Target, a DUF6950 domain-containing protein: MRHRDWTTRLNDVIKAAQGRPFSWGEFDCCLFAADCSNAVCGVDPAEQYRGSYKTEAGAKRALKRRHGSLEAAWDACFARVAVPFIQRGDVVMYEAPAGRSMAVFWAGDYWATTDDGVARVVCEPLSAWRVE

Starting binder, an 80-residue minibinder: DIEIDVNINTKYNFVRITYRDGKTKIYKLDFGSDPSSEKLSKKEVKLLLSHLEKIRDNPEEYGLSKKEYELLYKFVKKNQ

The two are predicted to dock like this:
């Protein structure tokens, strides 16, 4: 169930994230998406992962050990939605140059971590989840 | 305490309204090109206009681009 003020909470998370440096295990593409999900509905798909890895390889090992895949971690918390039905506050998976990454749909755009911080990205969603 | 949550999809041309009781309704953004399309009720128009007036100055802070806001406003006005 989304919070009554979920739009204000999500806006605050995205604004705060724009000044935040990338750091594996502290603030990365999956943790940003989970921060957004937590703001929207109080469910954190990354709860067990935060601070448990410090590198990209560590992140991949943690995912394999706990859920098996990034998709499985998100499936454990939320239902899938078809790409046409993505709406504000939903989270998507897309193919980034460095591999599969997560984004949130907000204000007409997808938002994700990039080399320059959290920013708008152009993506074609592979999978999407209804955050609620 | 009745609350509307409104989502517009410009790529696939629909508006989704979610009421506080969890019920959802989906409307086409066809602007009359399909006469079988379901129309907003007078009650829904009133609630949507009230919401749109509250967020008019800063729709992006509520997760709607300016383009999405304008299309939604136009859609609601055609149903008035």
């Amino acid at each position: 169930m989304r919070h009554r003020d979920w739009t204000t909470r999500l806006n605050d998370v995205i604004k705060a994230a724009q000044g935040r440096p990338f750091s594996w295990g502290e603030f990365d593409c999956c943790l940003f998406a989970a921060d957004c999900s937590n703001a929207v509905c109080g469910v954190d798909p990354a709860e067990q992962y935060r601070g448990s890895y410090k590198t990209e390889a560590g992140a991949k090992r943690a995912l394999k050990r706990r859920h098996g895949s990034l998709e499985a971690a998100w499936d454990a918390c939320f239902a899938r939605v078809a790409v046409p039905f993505i709406q504000r506050g939903d989270v998507v998976m897309y193919e980034a140059p460095a591999g599969r990454s997560m984004a949130v749909f907000w204000a007409g755009d997808y938002w994700a971590t990039t080399d320059d911080g959290v920013a708008r990205v152009v993506c074609e969603p592979l999978s999407a989840w209804r955050v609620e | 305490d009745i609350e509307i949550d409104v989502n517009i999809n410009t790529k696939y041309n629909f508006v989704r309204i979610t009421y506080r009781d969890g019920k959802t309704k989906i409307y086409k953004l066809d602007f009359g090109s399909d006469p079988s399309s379901e129309k907003l009720s007078k009650k829904e128009v009133k609630l949507l206009l009230s919401h749109l007036e509250k967020i008019r100055d800063n729709p992006e802070e509520y997760g709607l681009s300016k383009k999405e806001y304008e299309l939604l406003y136009k859609f609601v006005k055609k149903n008035q």

The site on the target spans loop residues Arg4, Pro84, Phe85, Gln87, Arg88, Ala107 and Gly108, strand residues Trp106 and Arg120, and helix residues Trp6, Thr7, Asn11 and Lys15. The binder meets it mainly with two strands and a loop around positions 60 to 64.

All structures and binding effects here are computed estimates, with no experimental test behind them. Each design makes substitutions in the working design, the best binder so far, which begins as the starting sequence.

## Design 1: positions 3 and 63

In the binder's loops, Glu3 forms a salt bridge with target Arg4, and Gly63 makes a backbone-to-backbone hydrogen bond with target Ala107. What does Glu3Gln + Gly63Gln do?

Prediction: Binding is much weaker in the model, with no reliable placement of the binder. Losing the charge or crowding the close backbone contact could each be responsible. The working design stays.

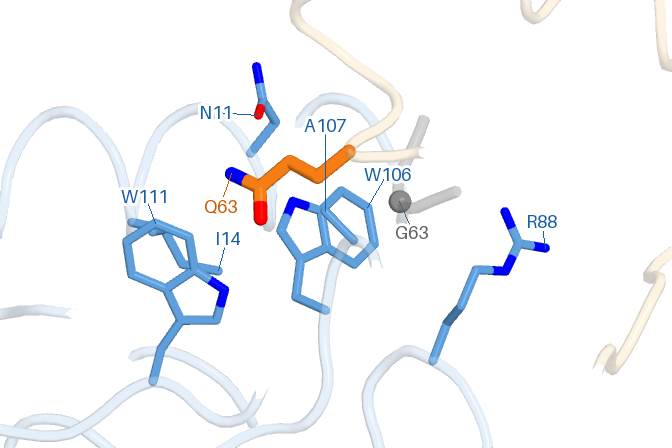
Gly63Gln, overlaid on the earlier pose near target Arg88, Trp106 and Ala107, with the old residue gray, the new one orange and the target blue. Only one of the repeated predictions is pictured each time, with dashes for its possible hydrogen bonds; some don't hold up in repeat predictions, and the text doesn't count them.

## Design 2: positions 61 and 62

Binder loop residue Glu61 grazes target Thr7, Asn11 and Trp106, while Tyr62 hydrogen-bonds through its backbone to target Arg88. How does Glu61Gln + Tyr62Val fare?

Prediction: The modelled interface is about as good as before, and neither substitution is kept. Gln61 makes the same light contacts and Val62 retains the backbone bond, which apparently needs no aromatic ring. Elsewhere, binder Asn7 loses its hydrogen bond to target Gln87.

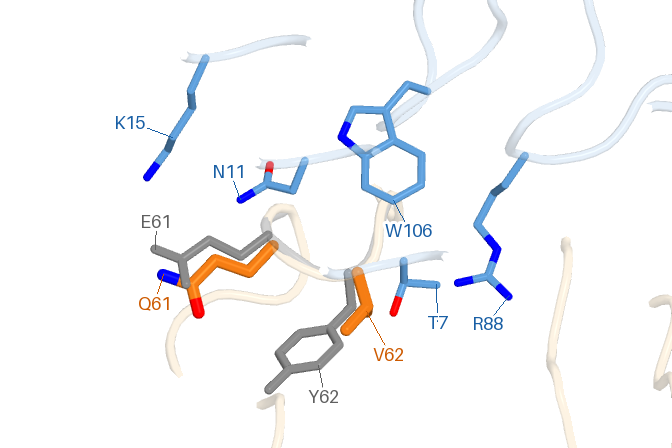
Tyr62Val and Glu61Gln beside target Asn11, Arg88 and Trp106.

## Design 3: positions 7 and 62

Asn7, on the binder's first strand, rests against target Gln87 and hydrogen-bonds to both it and Arg88. The backbone of binder Tyr62 also engages that arginine. What follows from Asn7Gln + Tyr62Leu?

Prediction: This design is predicted to bind worse, has no dependable pose and is dropped. Glutamine's extra carbon may push the amide past its partners, though a cost from leucine cannot be excluded.

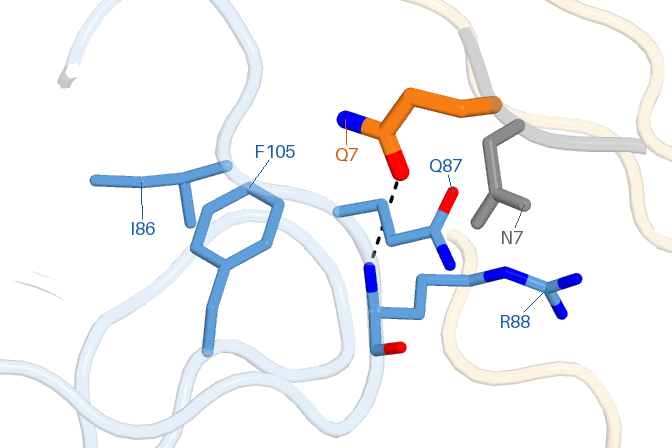
Asn7Gln with target Gln87 and Arg88.

## Design 4: positions 62 and 63

Binder Tyr62 and Gly63 use their backbones to hold target Arg88 and Ala107, respectively. What is the effect of Tyr62Gln + Gly63Ile?

Prediction: A large predicted loss rules this pair out, and the binding geometry is uncertain. Both replacements of Gly63 have now accompanied steep losses, suggesting that the loop needs glycine's small size or backbone freedom. Neither was made alone, however.

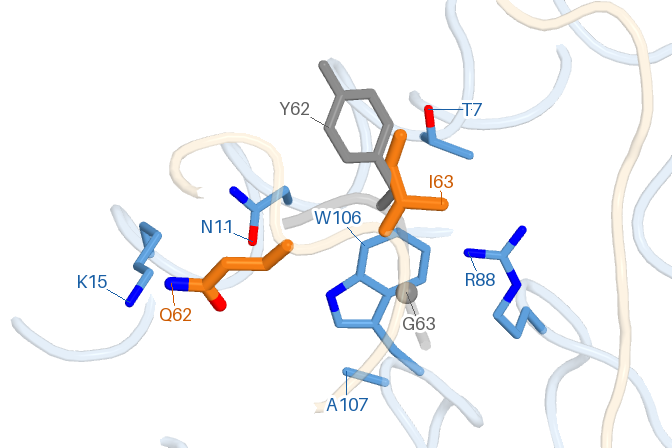
Gly63Ile and Tyr62Gln near target Arg88, Trp106 and Ala107.

## Design 5: positions 11 and 64

In the binder's loops, Lys11 brushes target Glu124 and Leu64 lies against target Arg88. Does Lys11His + Leu64Val shift the balance?

Prediction: Computed affinity is essentially unchanged, as is the working design. His11 has no lasting contact with the target, while Val64 still leans on the arginine. A smaller hydrophobic side chain seems sufficient to preserve that packing.

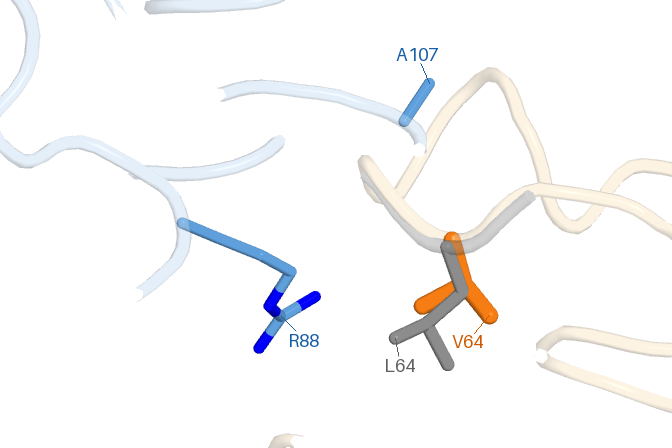
Leu64Val beside target Arg88 and Ala107.

## Design 6: positions 3 and 61

Binder Glu3 pairs with target Arg4, and binder Glu61 skims target Thr7, Asn11 and Trp106. Where does Glu3Asp + Glu61Leu lead?

Prediction: Predicted affinity decreases, so the pair is discarded. Asp3 loses steady contact with the target and Leu61 remains peripheral, although binder Arg16 gains packing against target Gln87. Aspartate keeps the charge but may be too short to sustain the salt bridge.

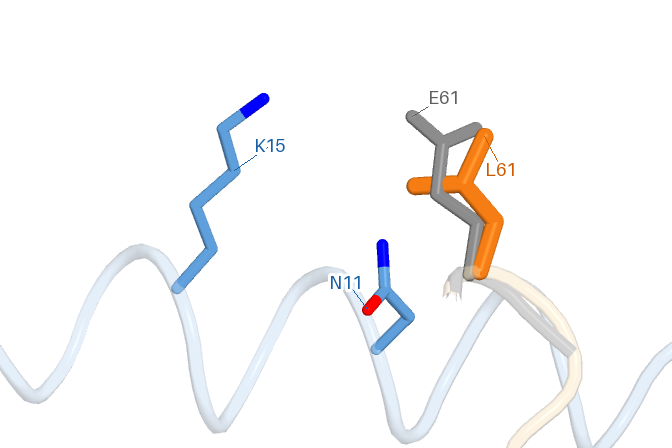
Glu61Leu near target Asn11 and Lys15.

## Design 7: positions 5 and 14

Asp5, on the binder's first strand, forms a salt bridge with target Arg88. Phe14, on the second, sits against target Pro84 and Phe85. What about Asp5Gln + Phe14Tyr?

Prediction: The model shows no real gain or loss, and the working design stands. Gln5 trades the salt bridge for packing and a hydrogen bond with target Trp6. Tyr14 stays against target Phe85 and hydrogen-bonds to the backbone of Pro84. The new contacts plausibly offset the lost ones.

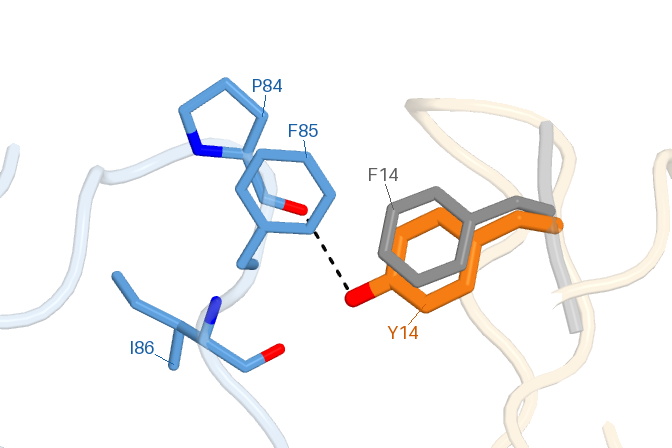
Phe14Tyr with target Pro84, Phe85 and Ile86.

## Design 8: positions 12 and 61

Binder loop residue Tyr12 covers target Pro84, while binder Glu61 lightly meets target Thr7, Asn11 and Trp106. How does the interface respond to Tyr12Arg + Glu61Arg?

Prediction: Predicted binding holds level, and nothing is carried forward. Arg12 still contacts the proline, probably because arginine's hydrocarbon stem can stand in for a ring. Arg61 adds a glancing contact with target Thr8 but remains loosely engaged, which may explain why reversing the charge is tolerated.

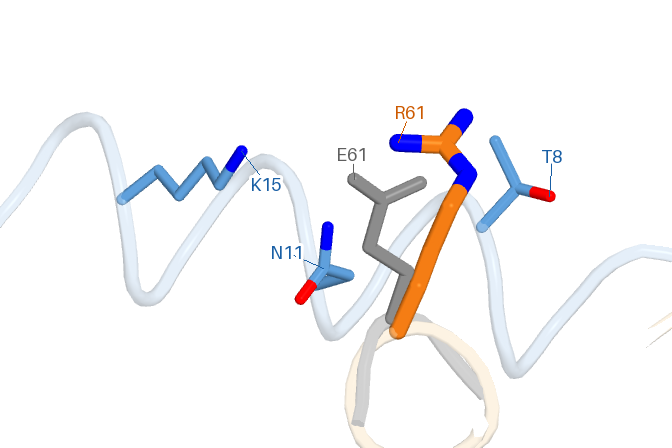
Glu61Arg near target Thr8, Asn11 and Lys15.

## Design 9: positions 5 and 65

Binder Asp5 pairs with target Arg88, and binder loop residue Ser65 just reaches target Ala107 and Gly108. What comes of Asp5Ile + Ser65Leu?

Prediction: The modelled interface deteriorates sharply, leaving no trustworthy pose, and the design is set aside. Isoleucine offers neither aspartate's charge nor glutamine's hydrogen bonding, while leucine might crowd the neighboring target loop.

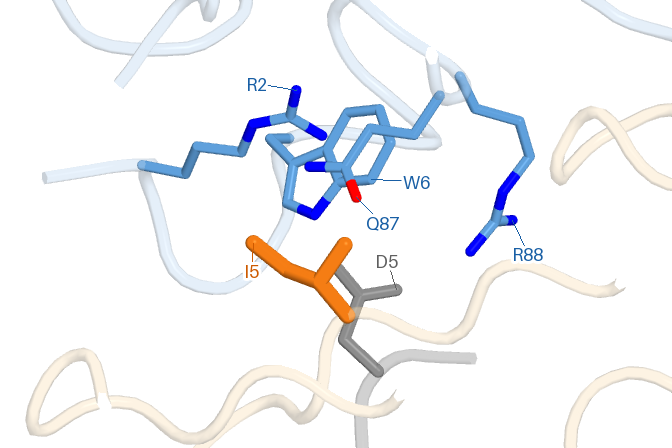
Asp5Ile among target Trp6, Gln87 and Arg88.

## Design 10: positions 61 and 68

Binder Glu61 makes faint contact with target Thr7, Asn11 and Trp106. Glu68, in the binder's second helix, does likewise with target Phe105, Ala107 and Gly108. What happens with Glu61Pro + Glu68Pro?

Prediction: The binder is predicted to bind far worse and finds no convincing position, so neither proline stays. Such marginal contacts hardly explain the loss. Proline restricts the backbone and lacks an amide hydrogen, so it may distort the loop, the helix or both.

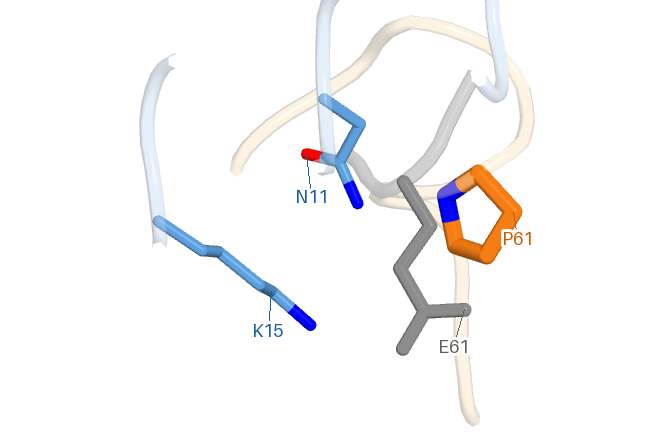
Glu61Pro near target Asn11 and Lys15.

## Design 11: positions 7 and 9

On the binder's first strand, Asn7 hydrogen-bonds to target Gln87 and Arg88, and Asn9 to the backbone of target Pro84. How does Asn7Lys + Asn9Tyr compare?

Prediction: Predicted affinity falls steeply and the pose is unresolved, so both asparagines remain. Lysine would bring positive charge toward target Arg88, and tyrosine may be too bulky to reproduce a short backbone contact.

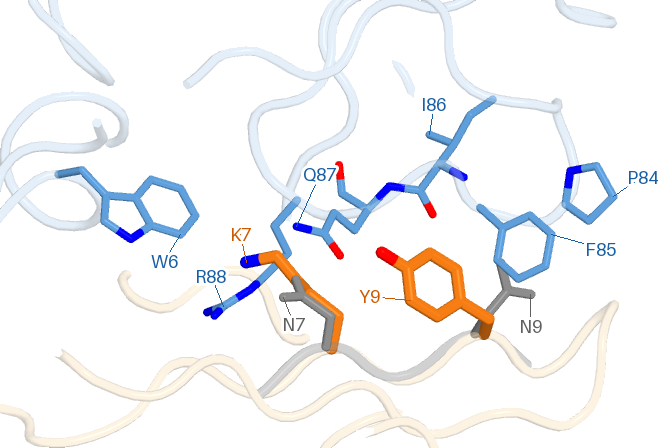
Asn7Lys and Asn9Tyr, overlaid on the earlier pose beside target Pro84, Gln87 and Arg88.

## Design 12: positions 12 and 20

Binder Tyr12 rests on target Pro84, and binder loop residue Arg20 sits close to the similarly charged target Arg4. What changes with Tyr12His + Arg20His?

Prediction: Expected binding is much the same, and the pair is not adopted. His12 preserves the proline contact, His20 has no persistent partner, and binder Arg16 gains a salt bridge with target Glu132. The contacts do not explain why these apparently helpful electrostatic changes bring no gain.

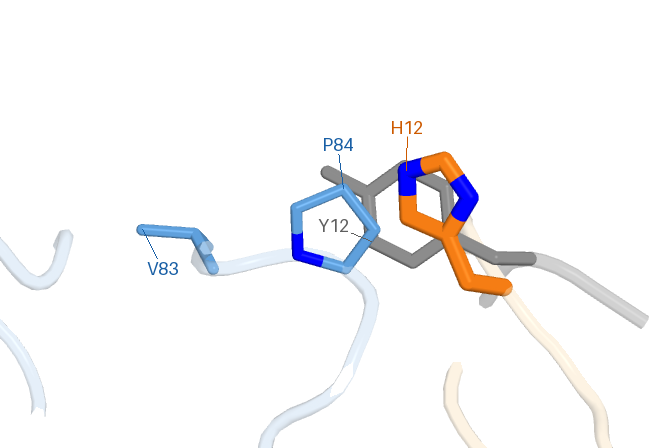
Tyr12His beside target Val83 and Pro84.

## Design 13: positions 5 and 60

Binder Asp5 bridges to target Arg88, while binder loop residue Glu60 nestles against target Ala107. What does Asp5Arg + Glu60Met bring?

Prediction: The result is a predicted loss with no well-defined pose, and the working design is retained. Arg5 would replace attraction to the target arginine with repulsion, a plausible cause, although methionine's share is unknown.

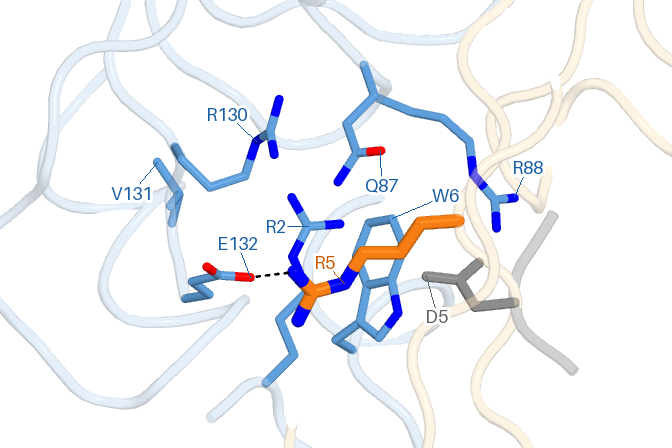
Asp5Arg near target Trp6, Arg88 and Arg130.

## Design 14: positions 5 and 61

Again the starting contacts are binder Asp5's salt bridge to target Arg88 and binder Glu61's light touch on target Thr7, Asn11 and Trp106. How does Asp5Lys + Glu61Asp turn out?

Prediction: Modelled binding is far weaker, the placement is unreliable, and the design is dropped. As with Asp5Arg, positive charge facing target Arg88 is a likely culprit. This pairing says little about Asp61 itself.

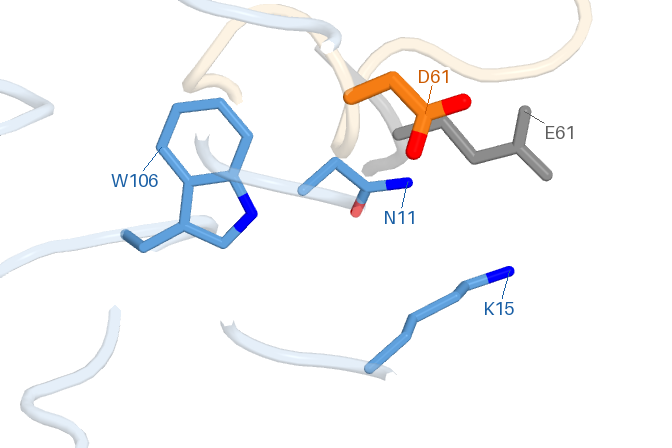
Glu61Asp, overlaid on the earlier pose near target Asn11, Lys15 and Trp106.

## Design 15: positions 37 and 64

Binder loop residue Ser37 has no regular contact with the target, while binder Leu64 lies against target Arg88. What is the outcome of Ser37Gly + Leu64Tyr?

Prediction: A large predicted gain makes this the new working design. Tyr64 keeps the packing against the arginine and adds a hydrogen bond to it. A broad ring with a polar hydroxyl suits arginine's flat, charged end, making tyrosine the likelier contributor. Gly37 remains uninvolved at the interface, but an indirect effect is possible.

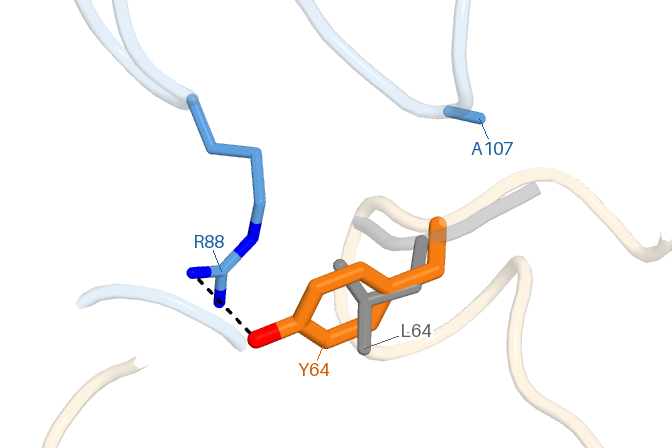
Leu64Tyr beside target Arg88 and Ala107.

## Design 16: positions 5 and 16

With Gly37 and Tyr64 in place, binder Asp5 still pairs with target Arg88. Arg16, on the binder's second strand, lies near another positive charge, target Arg130. What does Asp5Gly + Arg16Asn do?

Prediction: Predicted binding is weaker, so the working design stays. Gly5 only grazes target Gln87 and Arg88, and Asn16 only brushes target Phe85. The backbone hydrogen bond to target Arg88 shifts from binder Val6 to Ile4. Losing the salt bridge and loosening the strand may outweigh any relief from repulsion.

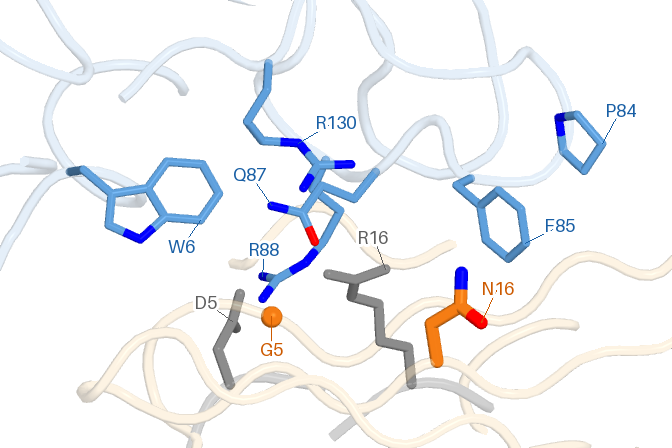
Arg16Asn and Asp5Gly near target Phe85, Gln87, Arg88 and Arg130.

## Design 17: positions 7 and 31

Binder Asn7 now leans on target Gln87, hydrogen-bonding to it and to the backbone of Arg88. Binder loop residue Phe31 has no consistent target contact. How does Asn7Asp + Phe31Thr perform?

Prediction: Computed affinity scarcely moves, and the pair is left behind. Asp7 keeps the packing and backbone bond, exchanging the hydrogen bond to target Gln87 for a salt bridge with Arg88. Thr31 finds no steady partner, and binder Glu60 loses its packing against target Ala107. These gains and losses may cancel.

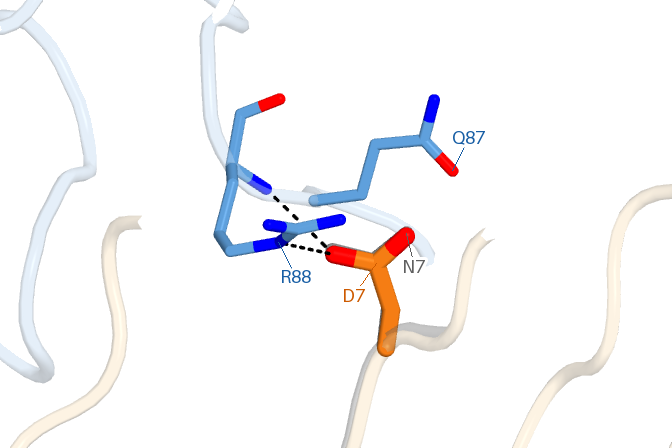
Asn7Asp with target Gln87 and Arg88.

## Design 18: positions 16 and 61

Binder Arg16 remains near target Arg130, and binder Glu61 still skims target Thr7, Asn11 and Trp106. What results from Arg16Gln + Glu61Asp?

Prediction: The modelled interface improves, and this becomes the working design. Gln16 removes the like-charge pairing and hydrogen-bonds to target Gln87, while Asp61 forms a salt bridge with target Lys15. Binder Tyr12 gains packing against target Phe85, though binder Asn7 loses its bond to the backbone of target Arg88. Either substitution could drive the gain, and Asp61's presence here points further toward Lys5 as the problem in design 14.

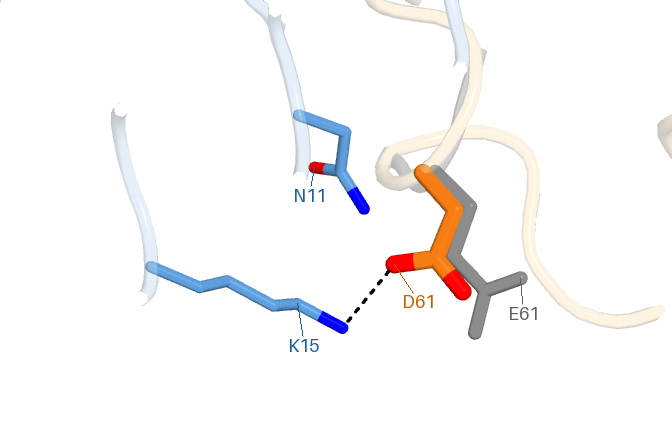
Glu61Asp near target Asn11 and Lys15.

## The final design

Design 18 is the best overall. It carries Arg16Gln + Ser37Gly + Glu61Asp + Leu64Tyr, has a confidently modelled interface, and is predicted to bind far better than the starting binder.

Final sequence: DIEIDVNINTKYNFVQITYRDGKTKIYKLDFGSDPSGEKLSKKEVKLLLSHLEKIRDNPEDYGYSKKEYELLYKFVKKNQ

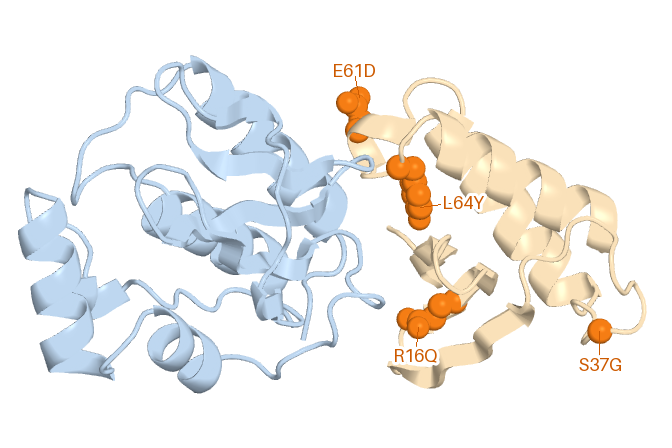
The final complex, with the target pale blue, the binder pale orange and side chains that differ from the start as orange spheres.

## What this target wants

The predictions favor a binder that surrounds target Arg88, with a salt bridge from Asp5, hydrogen bonds from Asn7 and the backbones of Val6 and Tyr62, and both packing and hydrogen bonding from Tyr64. Binder position 7 appears to suit a short amide or acid, and position 5 an acid or a polar group that finds another partner.

Around this center, the models favor binder Gly63 against the backbone of target Ala107, Asp61 facing target Lys15, and neutral Gln16 reaching target Gln87. Target Pro84 and Phe85 take packing from binder positions 12 and 14, which tolerate some variety, while binder Asn9 bonds to the proline's backbone.

Weaker predicted binding accompanies positive charge at binder positions 5 or 7, isoleucine or glycine at 5, glutamine at 7, a side chain at 63, and prolines at 61 and 68. Replacing binder Glu3 also accompanies losses, although its salt bridge is absent from the final model. Because every substitution comes paired with another, these individual preferences remain inferences.